# Fitting a nanobody to a monooxygenase surface

The site on this target, the antibiotic biosynthesis monooxygenase from Thermoleophilia, mixed nonpolar and charged side chains across helices, strands and loops. The problem for a binder was to shield the former from water without burying the latter unpaired. All structures and effects on binding described here were computed, and none was tested by experiment.

Target sequence: MAETVVVAVFNTKEGKEEALAEGLRNATEQTHKEEGCLLYALHRDVQEPTRFALIERWRSREDLDAHLQQPYITALGEIAGEILADPPQVHIMEPAPAGDAAKGALSGS

Starting nanobody: QVQLVESGGGLVQAGGSLRLSCAASGSIPIPMSPGWYRQAPGKERELVAAIYILHYIEYADSVKGRFTISRDNAKNTVYLQMNSLKPEDTAVYYCNFDVVVEVDGRDRQRDYWGKGTPVTVSS

Structure prediction before any mutation:
């Protein structure tokens, strides 16, 4: 089965940046324990401190679906309404290879 | 054979409560952003409530504090608890599963909609 790629973007309310950072750090640590997680990489925007992104690779879509049901993901969701300015922008993607194969692939392969 | 089956609608007096259910049958995956929408006669369909990734829940302003969306992933079912109903809540309520399915070896986004369940709130 083809790997599933996710790009997720989060925008916090002003002043809630460190609260989201802590929540996403915890979620990242737990997610890295999942067998189906191939990459789960947290990023902060260098110019917009309220913006965060996750770049993810999952072994299968089924593994992504299982991840979304985990208690630590649901727990993060319970506080997200107080922290986020808008809903997370989540994009489920497939690779669209172009150019040099090594440079066109996500790290960790 | 992929179906969304809605239930729980009907006629209720203002101030009353209803609980809507939307269950997926067949091989529909767990949705990313399940939601409830409604359409009153002569109006456009509008969002009522949706559950996003990370359990971020969005409600229409007109229903905040009165309606609660929830899900049971084991049953692949989504619920809408509607309390303190008002005549302006009268509409056909639709559930939506926005899922990603594999087609020809590729993941594709697909929207599944229920047929709708009528809710009438009398004054």
């Amino acid at each position: 089965m083809a790997e599933t790629v996710v790009v997720a973007v989060f925008n916090t309310k002003e002043g809630k940046e460190e609260a989201l950072a802590e929540g996403l750090r915890n979620a990242t640590e737990q997610t890295h324990k999942e067998e189906g997680c191939l990459l789960y990489a947290l990023h902060r925007d260098v110019q917009e401190p309220t913006r965060f992104a996750l770049i993810e690779r999952w072994r299968s879509r089924e593994d992504l679906d299982a991840h979304l049901q985990q208690p630590y993901i649901t727990a993060l969701g319970e506080i997200a309404g107080e922290i986020l300015a808008d809903p997370p922008q989540v994009h489920i993607m497939e690779p669209a290879p172009a150019g040099d194969a090594a440079k066109g692939a996500l790290s960790g392969s | 054979q992929v179906q969304l089956v809605e239930s729980g609608g009907g006629l209720v007096q203002a101030g009353g409560s209803l609980r809507l259910s939307c269950a997926a049958s067949g091989s529909i995956p767990i949705p990313m952003s399940p939601g409830w929408y409604r359409q009153a006669p002569g109006k456009e369909r509008e969002l009522v409530a949706a559950i996003y990734i990370l359990h971020y829940i969005e409600y229409a302003d007109s229903v905040k504090g009165r309606f609660t969306i929830s899900r049971d992933n084991a049953k692949n079912t989504v619920y809408l608890q509607m309390n303190s109903l008002k005549p302006e809540d009268t509409a056909v309520y639709y559930c939506n599963f926005d899922v990603v399915v594999e087609v020809d070896g590729r993941d594709r986004q697909r929207d599944y909609w229920g047929k709708g369940t009528p809710v009438t709130v009398s004054s």

Residues were numbered sequentially along each chain, not by an antibody scheme. Each design was compared with the parent, the best design up to that point. The first parent, the starting nanobody, had no reliable placement on the target.

## L to I at position 54 and E to N at position 58

After these CDR2 mutations, the binder was predicted to hold the target about as tightly as the parent did. One shifted a side-chain branch and the other removed a negative charge, but no clear pose emerged. Neither was kept.

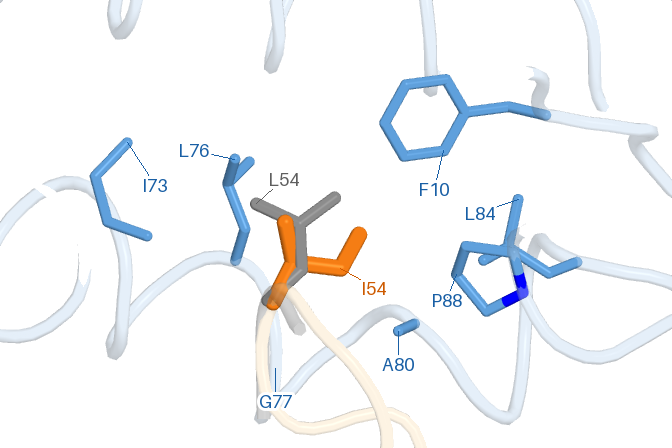
L to I at position 54 near target F10, I73 and P88, with the old side chain gray, the new one orange and target residues blue. Each close-up shows one of several predicted models, with close polar atoms joined by dashes; the discussion ignores those that don't recur across predictions.

## Y to F at position 52

For the F52 variant, the predicted strength of binding persisted. Removing this CDR2 hydroxyl left the placement uncertain, and Y52 stayed.

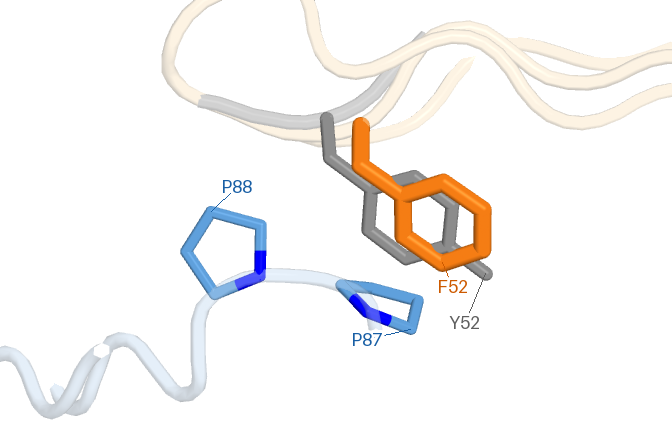
Y to F at position 52, with target P87 and P88.

## L to N at position 54 and H to T at position 55

This pair was expected to leave the binder less able to bind, and was dropped. Both new side chains were small and polar, but without a dependable pose the loss could not be traced to contacts.

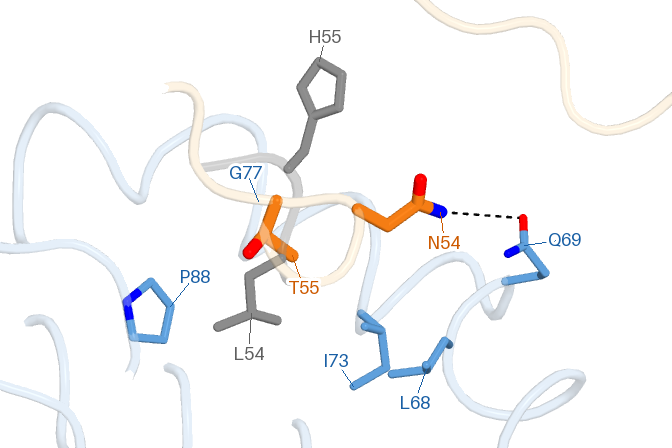
The N54 and T55 mutations, with the old binder laid onto the new pose near target L68, I73, G77 and P88.

## I to L at position 30 and Y to R at position 56

With L30 and R56, the modelled binder held on more loosely than the parent. The design reshaped a CDR1 side chain and traded a CDR2 aromatic ring for a charge. No trustworthy contacts explained the result, and both mutations were discarded.

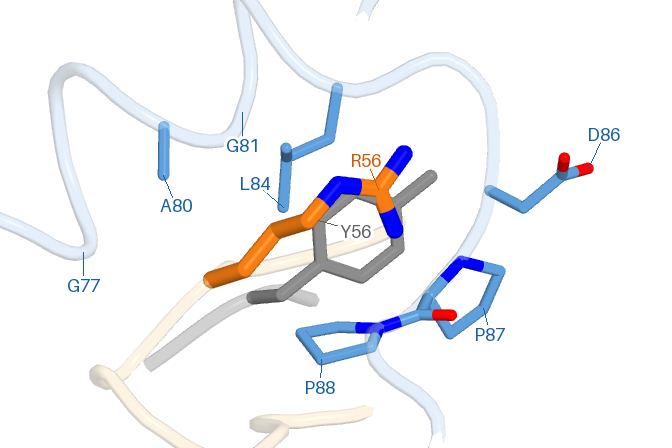
Y to R at position 56, with target A80, L84, D86 and P87.

## L to P at position 54

For the P54 variant, computed binding weakened, so L54 remained. Proline may have constrained CDR2 unfavorably, although the pose was too uncertain to tell.

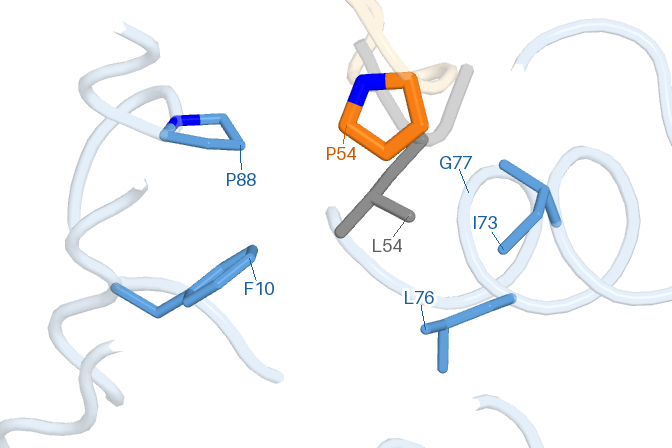
L to P at position 54, with target F10, I73 and P88.

## P to V at position 34

The V34 mutation was predicted to leave the binder far better able to bind, and this design became the parent. A credible pose appeared, yet V34 itself made no consistent contact with the target. The benefit was probably indirect: valine restores a backbone NH and suits extended strands, so it may have helped position CDR1 and its neighbors.

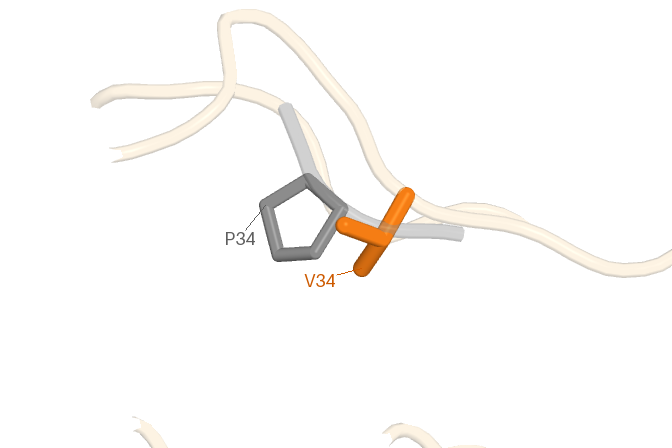
P to V at position 34, with no target residue close enough to draw.

## M to K at position 32 and R to D at position 106

After these mutations, the binder's predicted hold was looser than the new parent's, and neither was retained. M32 had rested against target V90, whereas K32 only grazed target V90 and I92. In CDR3, D106 lost the salt bridge that R106 had made with target E94. Lysine seemed ill suited to a nonpolar patch, as did aspartate to an acidic neighbor, but their costs could not be separated.

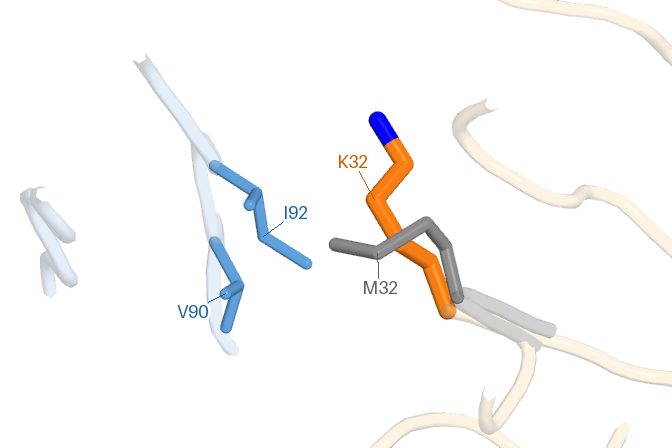
M to K at position 32, with target V90 and I92.

## Y to R at position 56 and R to P at position 106

For this variant, predicted binding strength fell sharply, and the parent stood. Y56 had lain against target A80, L84, D86, P87 and P88, while R106 had paired with target E94. With both replaced, the binder could no longer be placed reliably. Losing the ring, losing the salt bridge or stiffening CDR3 could each have contributed.

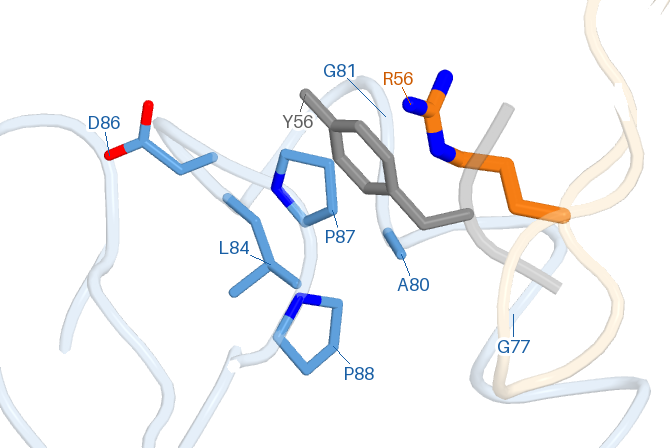
Y to R at position 56, with target A80, L84, D86, P87 and P88.

## V to M at position 100

The M100 mutation was expected to make the binder less able to bind, and was rejected. In CDR3, V100 had packed against target I92 and made a backbone hydrogen bond to target R61. M100 scarcely touched either, suggesting that a longer, flexible side chain unsettled the local fit.

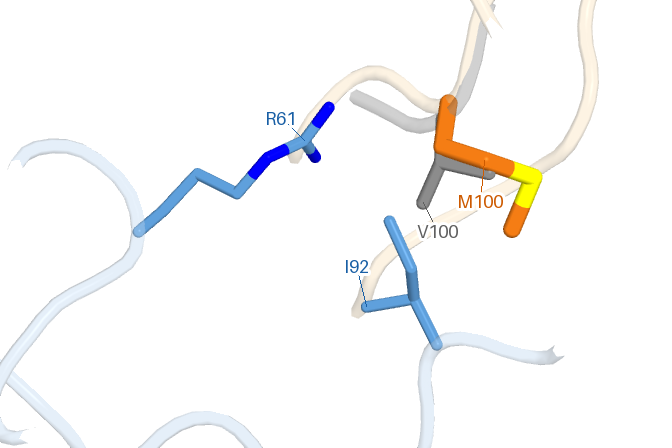
V to M at position 100, with target R61 and I92.

## Y to W at position 52 and V to T at position 100

With W52 and T100, the binder was computed to hold on more loosely, leaving the parent unchanged. W52 met target P87 as tyrosine had. T100 lost valine's packing against target I92 and its hydrogen bond to target R61, which it now merely brushed. The contacts pointed toward position 100, although the pair did not isolate it.

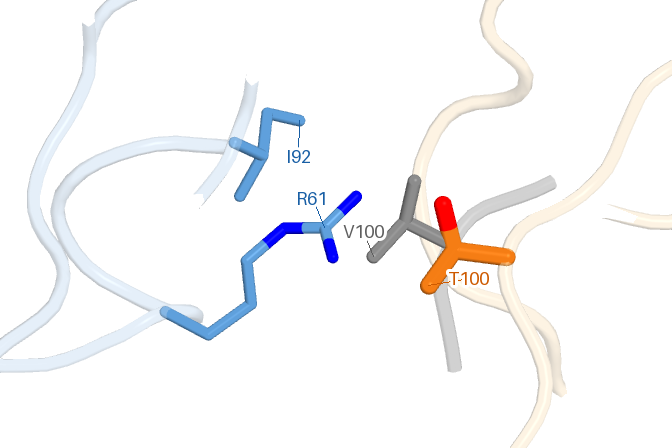
V to T at position 100, with target R61 and I92.

## I to R at position 30

For the R30 variant, modelled binding strength shrank, so I30 stayed. Isoleucine had packed against target D65, L68 and Q69, with backbone hydrogen bonds to target R61 and D65. Arginine instead formed salt bridges with target E62 and D65 but pressed against the like charge of target R61. Binder P29 also lost its packing there, and binder V100 lost its hydrogen bond and packing. Repulsion and lost fit apparently outweighed the new ion pairs.

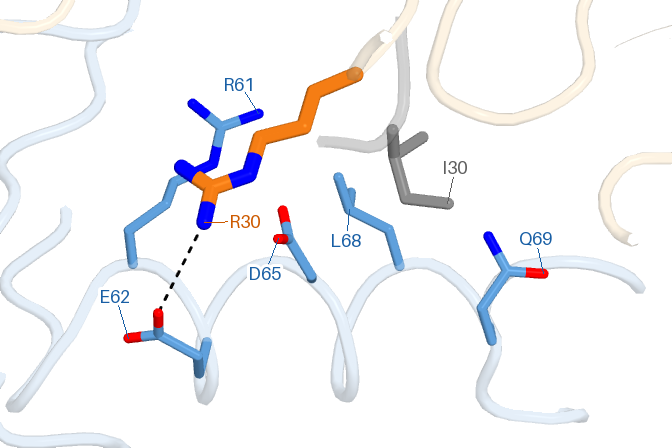
I to R at position 30, with target R61, E62 and D65.

## I to L at position 30 and Y to E at position 52

This pair was predicted to leave the binder less able to bind, and was set aside. L30 preserved isoleucine's contacts, and binder N73 gained a hydrogen bond and packing with target Q69. E52, however, lost tyrosine's contact with target P87. Trading a ring for a carboxylate beside that nonpolar residue was a plausible cause, though L30 could not be excluded.

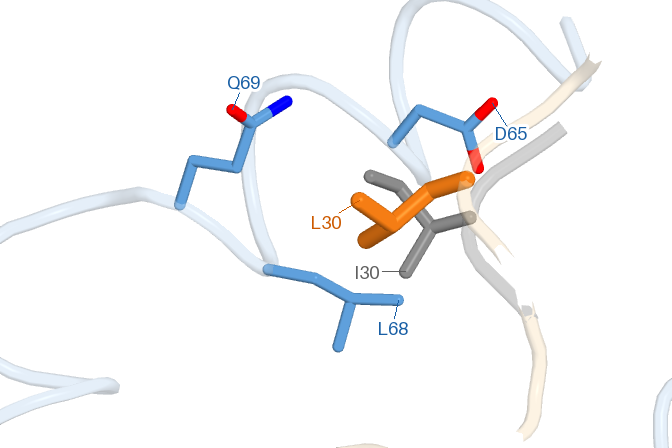
I to L at position 30, with target D65, L68 and Q69.

## H to N at position 55

After this mutation, the predicted hold was about as tight as the parent's, and the parent was retained. N55 sat against target G77 as histidine had, so the ring seemed dispensable. Binder I30 lost its backbone hydrogen bonds to target R61 and D65 at no evident net cost.

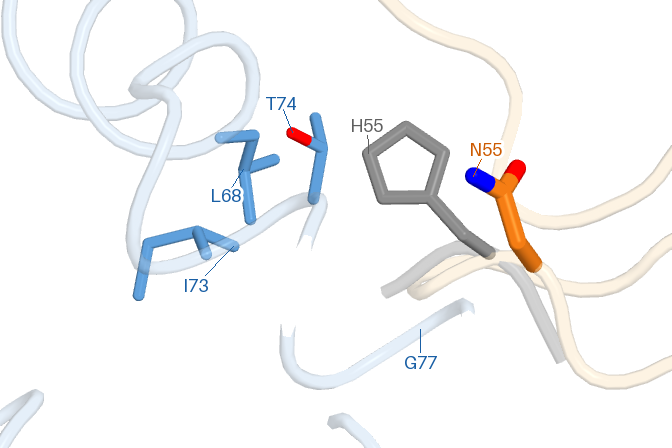
H to N at position 55, with target I73, T74 and G77.

## R to H at position 106

For the H106 variant, computed binding strength held steady, and the mutation was not adopted. The shorter, mostly neutral histidine only skimmed target E94, where arginine had formed a salt bridge. That bridge therefore appeared to contribute little, as is common when water competes for the charges.

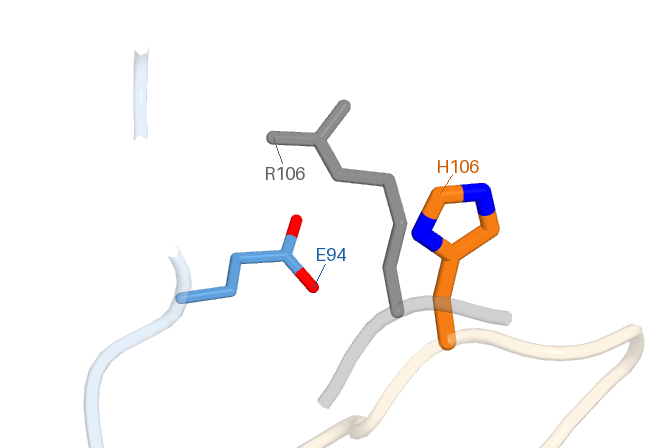
R to H at position 106, with target E94.

## Y to H at position 56

The H56 mutation was expected to leave the binder less able to bind, so Y56 remained. Histidine kept target P87 and P88 but lost target A80, L84 and D86. Binder Y52 and H55 also lost their packing, and binder D107 approached the like charge of target E94. Tyrosine's larger ring probably both covered this patch and steadied CDR2.

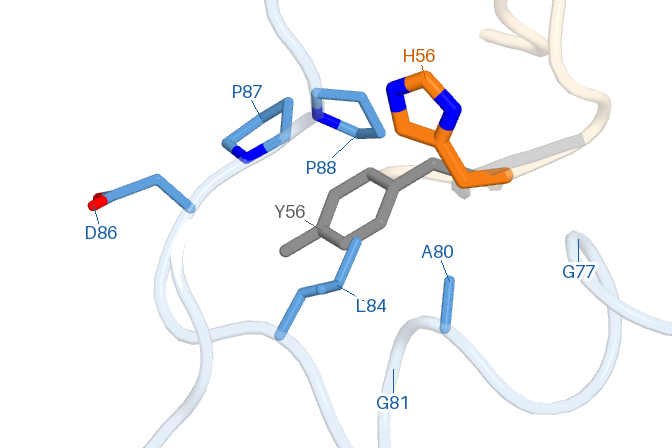
Y to H at position 56, with target A80, L84, D86, P87 and P88.

## P to I at position 31 and H to G at position 55

With I31 and G55, the binder was predicted to hold the target more tightly, and this design became the parent. Position 31 had no lasting target contact before or after, and G55 retained only a trace of histidine's contact with target G77. Binder I30, however, gained packing against target R61, L64 and I92, giving up its backbone hydrogen bonds and its contact with target Q69. Freer backbones may have let it settle among nonpolar groups, but neither mutation could be credited alone.

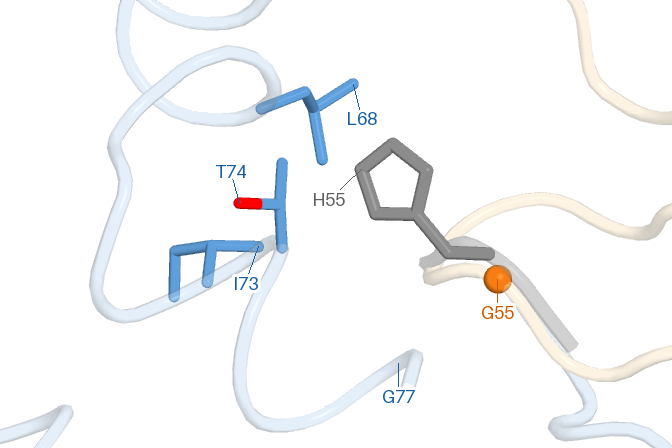
H to G at position 55, with target I73, T74 and G77.

## V to T at position 100

For T100 on its own, predicted binding strength declined from the new parent's, and V100 was kept. Valine had lightly touched target R61 and I92, while threonine grazed only the latter. Because the two are similar in shape, the hydroxyl may have been unwelcome, although such faint contacts explained little.

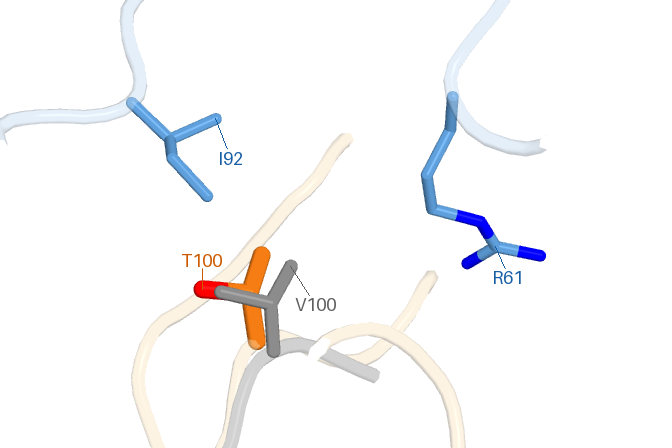
V to T at position 100, with target R61 and I92.

## I to L at position 53 and D to K at position 107

These mutations were predicted to leave the binder far less able to bind, and both were discarded. I53 had nestled against target L68 and V90, and D107 had packed against target R61 and formed a salt bridge with it. The variant had no dependable pose. Charge reversal could have turned attraction into repulsion, and altered branching could have spoiled the packing, but neither was tested alone.

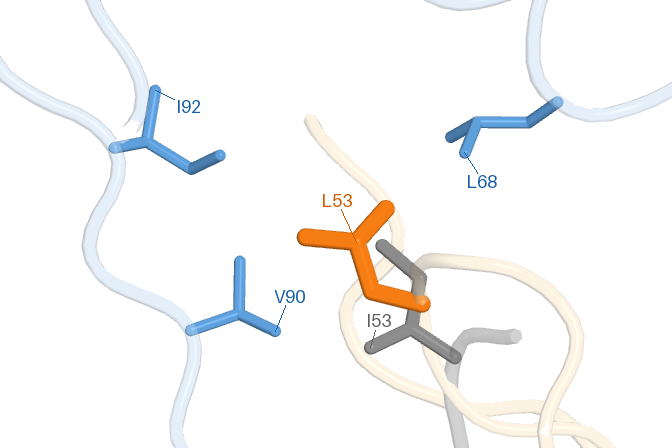
I to L at position 53, with target L68, V90 and I92.

## The resulting nanobody

The best design combined P to I at position 31, P to V at position 34 and H to G at position 55. It was predicted to bind far better than the starting nanobody, with moderate confidence in the modelled interface.

Final sequence: QVQLVESGGGLVQAGGSLRLSCAASGSIPIIMSVGWYRQAPGKERELVAAIYILGYIEYADSVKGRFTISRDNAKNTVYLQMNSLKPEDTAVYYCNFDVVVEVDGRDRQRDYWGKGTPVTVSS

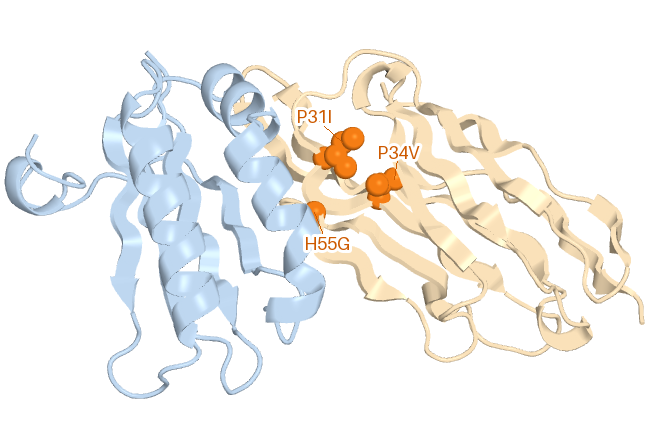
The final complex, with the target pale blue, the binder pale orange and side chains that differ from the start as orange spheres.

## What the target asked of a binder

The predictions favored a largely nonpolar interface. In CDR1, aliphatic I30 covered target R61, L64, D65, L68 and I92, flanked by binder P29 against target R61 and binder M32 against target V90 and I92. In CDR2, aliphatic I53 met target L68 and V90, and binder L54 met target F10 and P88. Aromatic residues suited the target loop around P87, with tyrosine at binder position 52 and, over a wider patch, at position 56. CDR3 did best with compact, nonpolar V100. Its acidic D107 paired with target R61, while its R106 salt bridge to target E94 appeared optional.

The predictions disfavored arginine at binder position 30, proline at 54, histidine at 56, and methionine or threonine at 100. New or reversed charges at 32, 52, 56, 106 and 107 also accompanied losses, though only in paired mutations. The favored changes, V34 and the combination of I31 with G55, made little or no target contact and probably helped the loops present side chains they already carried.